The target is a SpoVG family protein from Agathobacter rectalis: MDISVKLGLTKGDSNVKALATVTIDNQFAIHGLKVVEGKKGDFIAYPSQKKADGSYADVAHPVTAEARQAINDAVIAAYDKAREKAAEVAKEDVEPER

The starting binder is an antibody Fv with heavy and light variable domains: VH: QVQLVQSGAEVKKPGSSVKVSCKASGGSISDGTISWVRQAPGQGLEWMGWIIAKDDIYNYAQKFQGRVIITADESSNTAYMELNSLKSEDTAVYYCAKNQKVEEEKKGKKKKVRKNIWGQGTMVTVSS VL: DIVLTQTPLSLPVSLGDQASISCRSSQSSVDSDGYNLFHWYLQKPGQSPKLLIYKVSYRESGVPDRFSGSGSGTDFTLKISRVEAEDLGVYFCSQLEPLLRRTFGAGTKLELK

The predicted pose of the binder on its target:
């Protein structure tokens, strides 16, 4: 299962740290994944919809542990890479090379 | 020489969308970050967002979140900024900008130097 | 969000004058490496903006040494030791936040008396 991730860093006025779109096998795209800061570390929130009773139900989610692990790992890796790239770009943007 | 060449001026109606292109020549759009900045007539500069084309990583200014889409096409060496649901206050010149590493020869030795490069700007007018 | 306040908004000068432009930030933006990501841009009439000073005090390649930047914390200054005709235009301060969000000041127009 080939997973590609498009990731947007978000403003830090909430515990949502990034938005992600995953494309599976270059054939199926899932929008609206979120990297969320929780008390026990970052986790992936899948696209969800508020139900009439006030609870939330996922609109799109993995149905096997292997698929969930693969998608979660890909999104977290993309988030970590985005943070590293932002730091590198900040240095390159403002620092001449010798 | 590295240059950023933008698409031509556009006149749009409220509620429509615009997509401005920014083609790099003499360098790669995939190297570093492409930023988009706009300037309303007689006003200052307003940052809209950036993309790192190589990695499909982006960041949008909160004001434009949900209305702006910044993309890049490596095969055409071109970045794009699309702004949806246009209003009259979106009338502005839209700029792309990047930092580019270039080689300079100094005292017989090659040295890489960062240059900040801006496109020529694209006027977008939103009127009834 | 960071707010940058430039003063003055208009600075009339004679050629050869010293010029000084101030910019105050609502927040300091010192990254984990200790660098202040505060910059100055010049926009000449009919042209795109050009980076002039980066990281408070470093001149971009090709910028004459009559331009100098200084400041710390939230207060920053751009000085021109002897204004030349090619220096006329609008000067913008800018600050880059940790997630590479960029804010600009409103601009200072350097113009002949």
């Amino acid at each position: 299962m080939d997973i590609s991730v498009k990731l947007g860093l978000t403003k830090g006025d909430s515990n949502v740290k990034a938005l992600a779109t995953v494309t599976i096998d270059n054939q199926f795209a899932i929008h609206g994944l979120k990297v969320v800061e929780g008390k026990k570390g970052d986790f992936i929130a899948y696209p969800s919809q508020k139900k009439a009773d006030g609870s939330y139900a996922d609109v799109a989610h993995p149905v096997t542990a292997e698929a969930r692990q693969a998608i979660n790992d890909a999104v977290i890796a993309a988030y970590d890479k985005a943070r590293e790239k932002a730091a590198e770009v900040a240095k390159e943007d403002v620092e001449p090379e010798r | 020489q590295v240059q950023l060449v933008q698409s031509g001026a556009e006149v749009k109606k409220p509620g429509s969308s615009v997509k401005v292109s920014c083609k790099a020549s003499g360098g790669s759009i995939s190297d570093g970050t492409i930023s988009w900045v706009r300037q309303a007539p007689g006003q200052g500069l307003e940052w809209m967002g950036w993309i790192i084309a190589k990695d499909d990583i982006y960041n949008y200014a909160q004001k434009f979140q949900g209305r702006v889409i910044i993309t890049a096409d490596e095969s055409s060496n071109t970045a794009y900024m699309e702004l949806n649901s246009l209003k009259s206050e979106d009338t502005a010149v839209y700029y792309c900008a990047k930092n580019q590493k270039v080689e300079e020869e100094k005292k017989g030795k090659k040295k890489k130097v960062r240059k900040n490069i801006w496109g020529q700007g694209t006027m977008v007018t939103v009127s009834s | 969000d960071i707010v940058l306040t430039q003063t003055p908004l208009s600075l009339p000068v004679s050629l050869g004058d010293q010029a000084s432009i101030s910019c105050r930030s609502s927040q300091s933006s010192v990254d984990s490496d200790g660098y202040n990501l505060f910059h100055w841009y010049l926009q000449k009439p009919g042209q795109s903006p050009k980076l002039l000073i980066y990281k408070v005090s470093y001149r971009e390649s090709g910028v004459p040494d009559r331009f100098s930047g200084s400041g710390s914390g939230t207060d920053f200054t751009l000085k021109i030791s002897r204004v030349e005709a090619e220096d006329l235009g609008v000067y913008f301060c800018s600050q880059l936040e940790p997630l590479l969000r960029r804010t600009f000041g409103a601009g200072t127009k350097l113009e002949l008396k």

The site combines a target strand around K6 to L9, the loop holding K11, and a helix spanning K81 to D93 with the tail that follows it. Residues are numbered sequentially along each chain, not by an antibody scheme. All structures and binding effects described here are computed predictions, not laboratory measurements. Each design is built on and compared with the parent, the best design so far, and its mutations are kept only if it replaces that parent.

We begin with heavy K110L/K112L, which replaces two CDR-H3 lysines that have no steady contact with the target. Predicted binding is about the same. The leucines make no lasting contact either, and a new salt bridge between heavy K106 and target E97 brings no evident benefit.

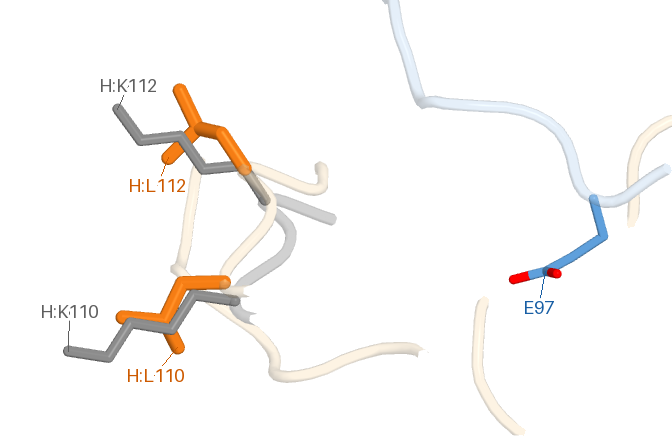
Heavy K110L/K112L with target E97, showing old side chains in gray, new ones in orange and target residues in blue. Only one of the repeated predictions is pictured each time, with dashes for its possible hydrogen bonds; a bond that most other predictions lack is treated as absent in the text.

Next, heavy I57V is paired with light R101Y. The isoleucine, in CDR-H2, lies against target A82 and K85, while the arginine, in CDR-L3, rests on target K11. The design is predicted to bind more weakly. The shorter valine keeps A82 but loses K85, whereas the tyrosine touches T10 and K11 and hydrogen bonds to the K11 backbone. Reduced helix contact or loss of the arginine could be responsible.

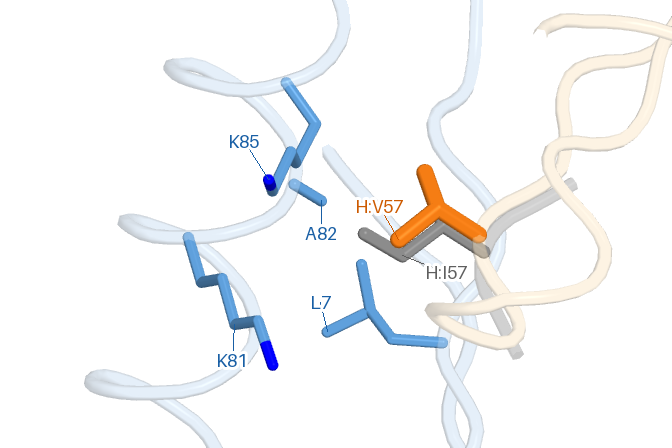
Heavy I57V with target L7, K81, A82 and K85.

Heavy Y58F/light D33Y alters both chains. Heavy Y58, in CDR-H2, covers target K6, L7 and G8 and forms backbone hydrogen bonds with L7 and L9; light D33, in CDR-L1, makes a salt bridge with target K91. The predicted effect is negative. Phenylalanine loses the K6 contact and the bond to L7, and the new tyrosine meets K91 with a hydrogen bond in place of a charge pair. Either change may contribute.

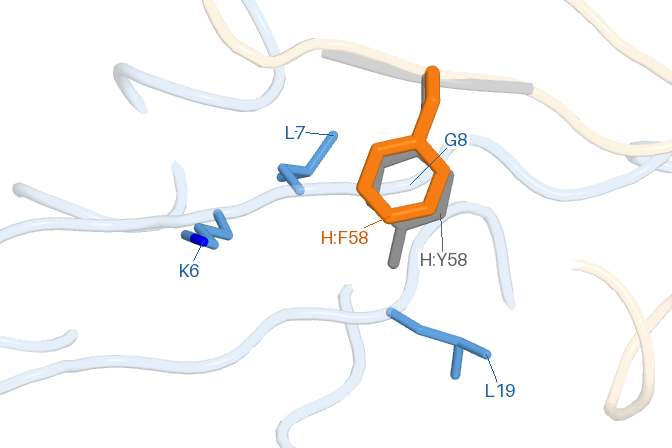
Heavy Y58F with target K6, L7, G8 and L19.

Light P98L replaces a CDR-L3 proline that stays clear of the target. Predicted binding is essentially unchanged. Leucine does not engage the target either, and the salt bridge from light D1 to target K11 disappears at no apparent cost.

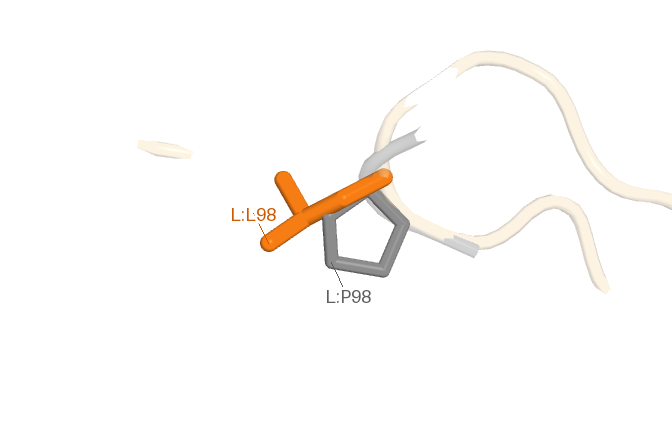
Light P98L, with no target residue near enough to be drawn.

In the same loop, light L99P/L100V changes a leucine that grazes target L9 and another that sits against A86, V89 and A90 of the target helix. The predicted effect is neutral. Proline makes no steady contact, valine keeps A86 and V89 but not A90, and the light D1 salt bridge is again lost. This hydrophobic patch seems to tolerate a smaller aliphatic side chain.

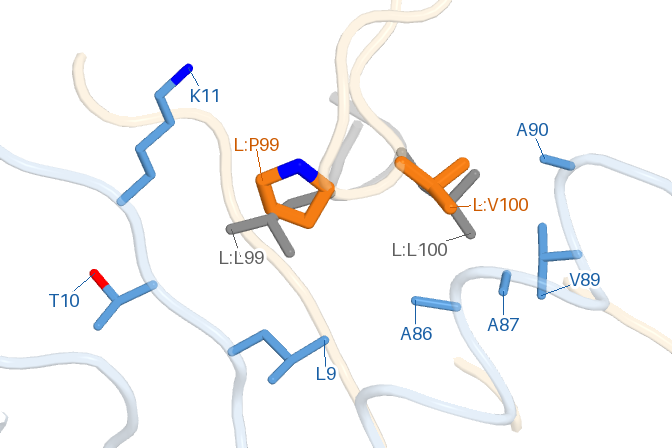
Light L99P/L100V with target L9, T10, K11, A86, A87, V89 and A90.

Heavy Y58S puts a small polar residue in place of the ring that covers target K6 to G8. It is predicted to destabilize the complex severely. The binder can no longer be placed on the target with confidence. Serine could in principle make the same backbone hydrogen bonds, so the tyrosine side chain probably helps hold that pairing in place.

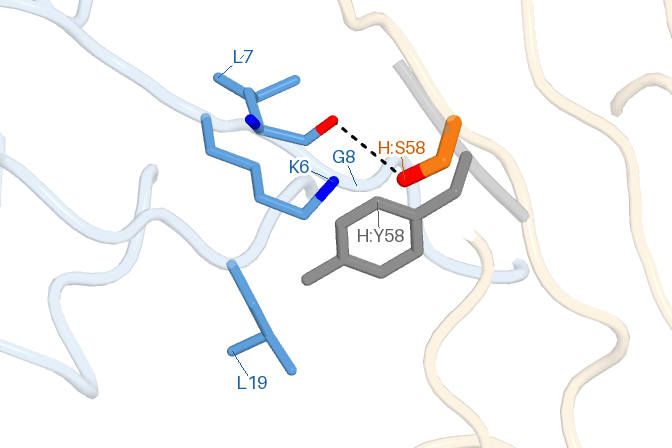
Heavy Y58S with target K6, L7, G8 and L19.

In CDR-L2, light K55H changes a lysine that only brushes target V94. Predicted binding hardly moves. Histidine settles against target K91 and E92, but touching these flexible, charged side chains apparently adds little.

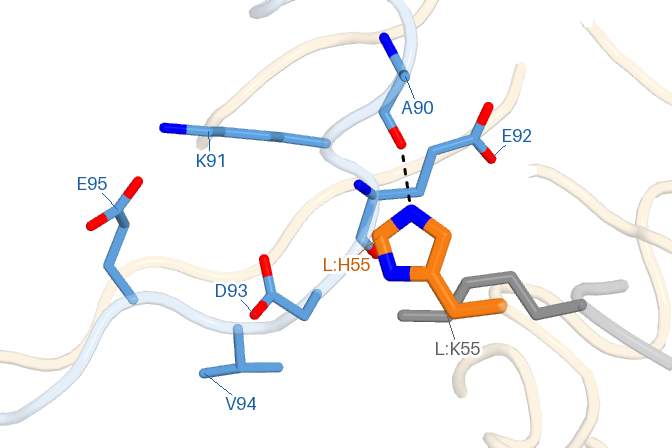
Light K55H with target A90, K91, E92, D93, V94 and E95.

Heavy I52M/light D31L combines a CDR-H2 position that contacts target K85 and V89 with a CDR-L1 position that has no steady partner. Predicted binding is much stronger, and this design becomes the parent. Methionine retains both contacts, leucine reaches target A90, and the light D1 salt bridge drops out. A hydrophobic side chain plausibly suits the small nonpolar A90 better than aspartate does, and flexible methionine may fit the helix more closely, but neither mutation is tested alone.

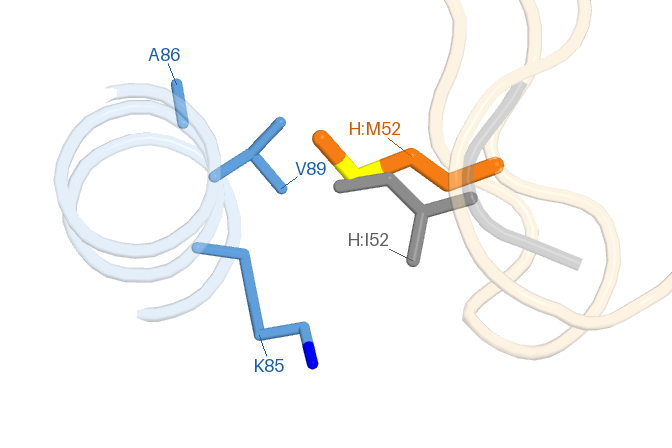
Heavy I52M with target K85, A86 and V89.

Light Y35M replaces a CDR-L1 tyrosine with no persistent target contact. The design is predicted to bind about as tightly as its parent. Methionine reaches target K91, another added contact with this lysine that yields no clear gain.

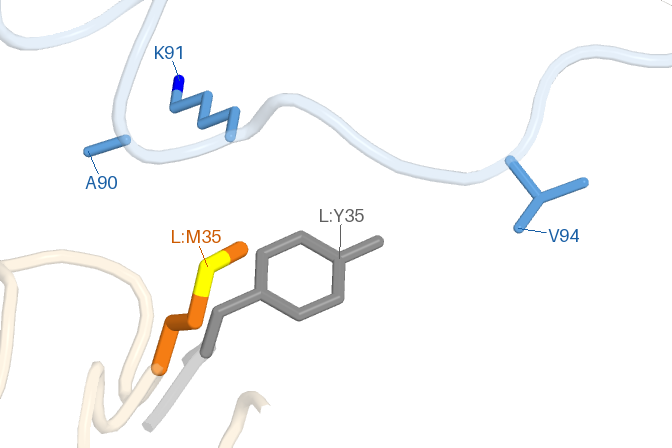
Light Y35M with target A90, K91 and V94.

Heavy Y58H/light L37R changes the tyrosine on the target strand and a CDR-L1 leucine that lies against target A90. The predicted effect is strongly negative. Histidine preserves the backbone pairing but loses K6, while arginine keeps A90 and hydrogen bonds to its backbone. A salt bridge between light E97 and target K11 also disappears, though other contacts form. The smaller, more polar ring may cover the strand poorly, and a positive charge may be unwelcome beside a nonpolar patch flanked by lysines.

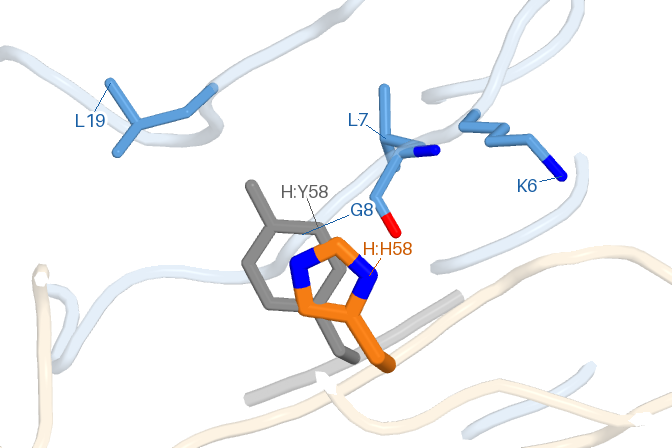
Heavy Y58H with target K6, L7, G8 and L19.

Heavy Y58F/light E97T removes the hydroxyl from the strand-covering ring, along with the CDR-L3 glutamate that pairs with target K11. Predicted binding stays level. This time phenylalanine keeps all of the tyrosine's strand contacts. Threonine has no steady partner, light D1 moves against K11, and heavy M52 loses target V89. Both mutations could be harmless, or their effects could cancel.

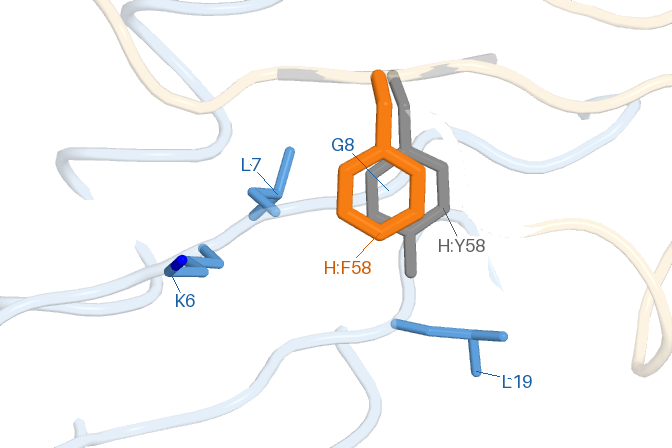
Heavy Y58F with target K6, L7, G8 and L19.

Light Y35S/R101S shortens two side chains: the tyrosine, which has no steady contact in the parent, and the arginine resting on target K11. This is predicted to destabilize the complex. Neither serine engages the target. Losing the K11 contact is the more obvious explanation, although the tyrosine may also support its own loop.

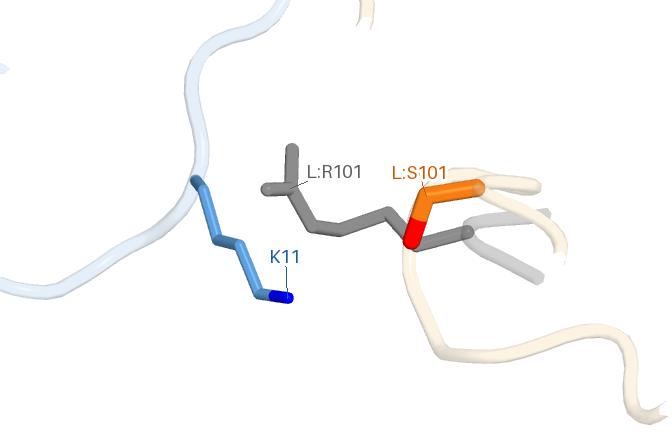
Light R101S with target K11.

Heavy Y58P/light L100F alters the tyrosine paired with the target strand and the leucine against target A86, V89 and A90. Predicted binding is far weaker, and no reliable binding arrangement emerges. Proline lacks both the aromatic ring and the backbone NH used in strand pairing, while phenylalanine may crowd the helix. Their shares of the loss cannot be separated.

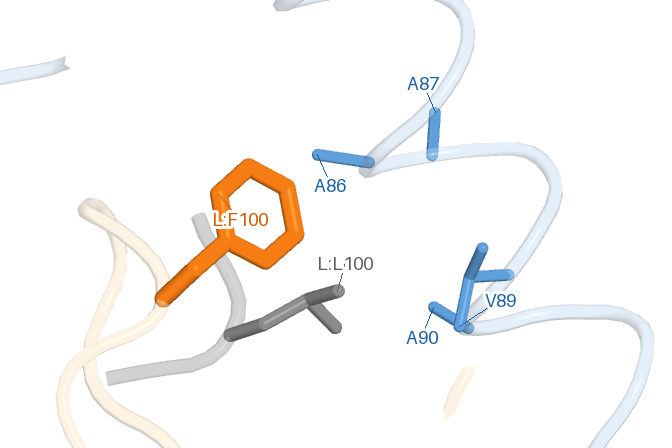
Light L100F, laid onto the parent's pose, with target A86, A87, V89 and A90.

In CDR-H3, heavy N99S shortens an asparagine that hydrogen bonds to target D93. There is no appreciable predicted effect. Serine loses the bond, while light Y35 picks up a contact with target K91. The bond may be worth little because water can satisfy the same polar groups.

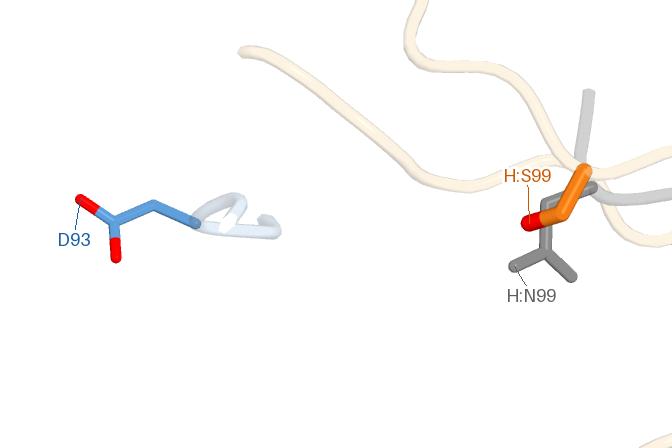
Heavy N99S with target D93.

Heavy Y58V/light Y54A replaces the tyrosine on the target strand and a framework tyrosine that skims target D93 and E95. The design is predicted to bind far more weakly. Valine keeps the backbone bonds to L7 and L9 but no longer covers K6 to G8, and alanine makes no steady contact. As with heavy Y58S, the missing ring is a likely cause, though light Y54A may add to the loss.

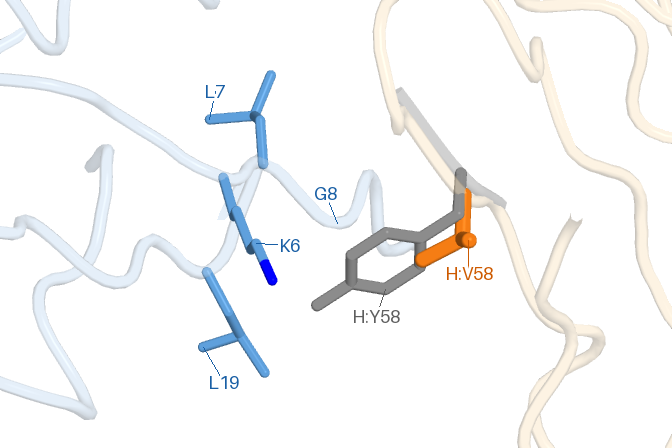
Heavy Y58V with target K6, L7, G8 and L19.

Light E97T by itself removes the glutamate that forms a salt bridge with target K11. It is predicted to stabilize the complex, and the design becomes the parent. Threonine has no steady target contact, and light D1 moves against K11. These contacts do not readily explain the gain, but a salt bridge need not repay the cost of stripping water from its charges. Since heavy Y58F/light E97T was neutral, the phenylalanine probably offset this benefit.

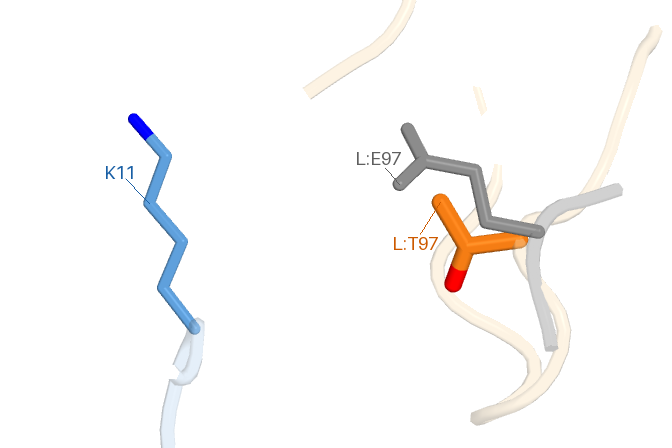
Light E97T with target K11.

Light R101L swaps the arginine lying against target K11 for a hydrophobic residue. Predicted binding is much weaker. Leucine makes no steady contact, and light D1 also loses K11, although light L31 gains target K91. Arginine's length and polar tip may both matter here: the serine design also lost K11, and the tyrosine design kept it yet was still predicted to bind more weakly, though each carried a second mutation.

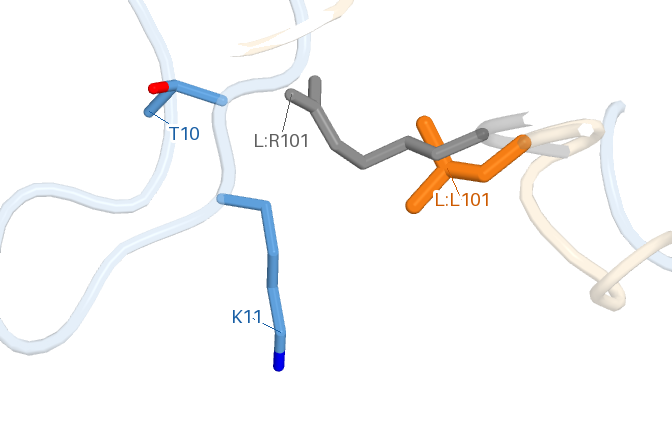
Light R101L with target T10 and K11.

Heavy D56Y/V113H changes a CDR-H2 aspartate that touches target K6 and bonds to the L7 backbone, and a CDR-H3 valine that grazes target E95. The predicted effect is negative. Both new residues keep those contacts, but heavy M52 loses target V89, and heavy D55 and I57 lose their close fit against K85. The bulky tyrosine may shift CDR-H2 away from the helix, and it removes a negative charge near K6, though the histidine cannot be ruled out.

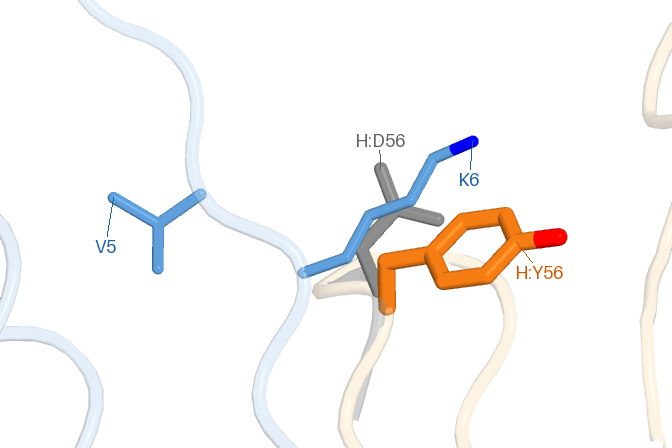
Heavy D56Y with target V5 and K6.

The best design overall carries heavy I52M and light D31L/E97T, and is predicted to bind much more tightly than the starting antibody, with a confidently modelled interface: VH: QVQLVQSGAEVKKPGSSVKVSCKASGGSISDGTISWVRQAPGQGLEWMGWIMAKDDIYNYAQKFQGRVIITADESSNTAYMELNSLKSEDTAVYYCAKNQKVEEEKKGKKKKVRKNIWGQGTMVTVSS VL: DIVLTQTPLSLPVSLGDQASISCRSSQSSVLSDGYNLFHWYLQKPGQSPKLLIYKVSYRESGVPDRFSGSGSGTDFTLKISRVEAEDLGVYFCSQLTPLLRRTFGAGTKLELK

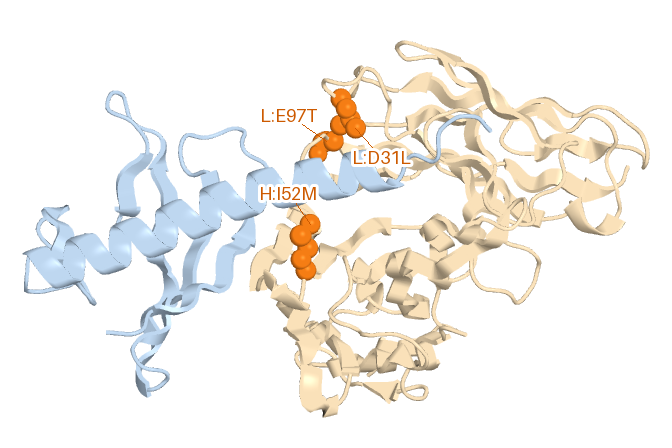
The final complex, with the target in pale blue, the binder in pale orange and the side chains that differ from the start as orange spheres.

Against this target, the predictions favor a binder that holds the strand and the helix together. On the strand, heavy D56 and Y58 pair with the backbone of target L7 and L9, and heavy position 58 needs a large aromatic ring over K6 to G8. Tyrosine is preferred and phenylalanine appears to cost something. Every design with serine, valine, histidine or proline there has much weaker predicted binding, though only serine is tested alone.

On the helix, the predictions favor aliphatic side chains around target A82, A86, V89 and A90: methionine at heavy 52, isoleucine at heavy 57, and leucine at light 31, 37 and 100, with valine tolerated at the last of these. Heavy D55 complements target K81 and K85 with its negative charge. Near target K11, arginine is favored at light 101 and threonine over glutamate at light 97.

The predictions argue against replacing light R101 and, on the less certain evidence of paired mutations, against bulk at heavy 56, a positive charge at light 37 or a neutral residue in place of light D33. Extra contacts with target K91 and mutations at positions that remain away from the target offer little predicted gain, with light E97T a reminder that removing a contact can sometimes help.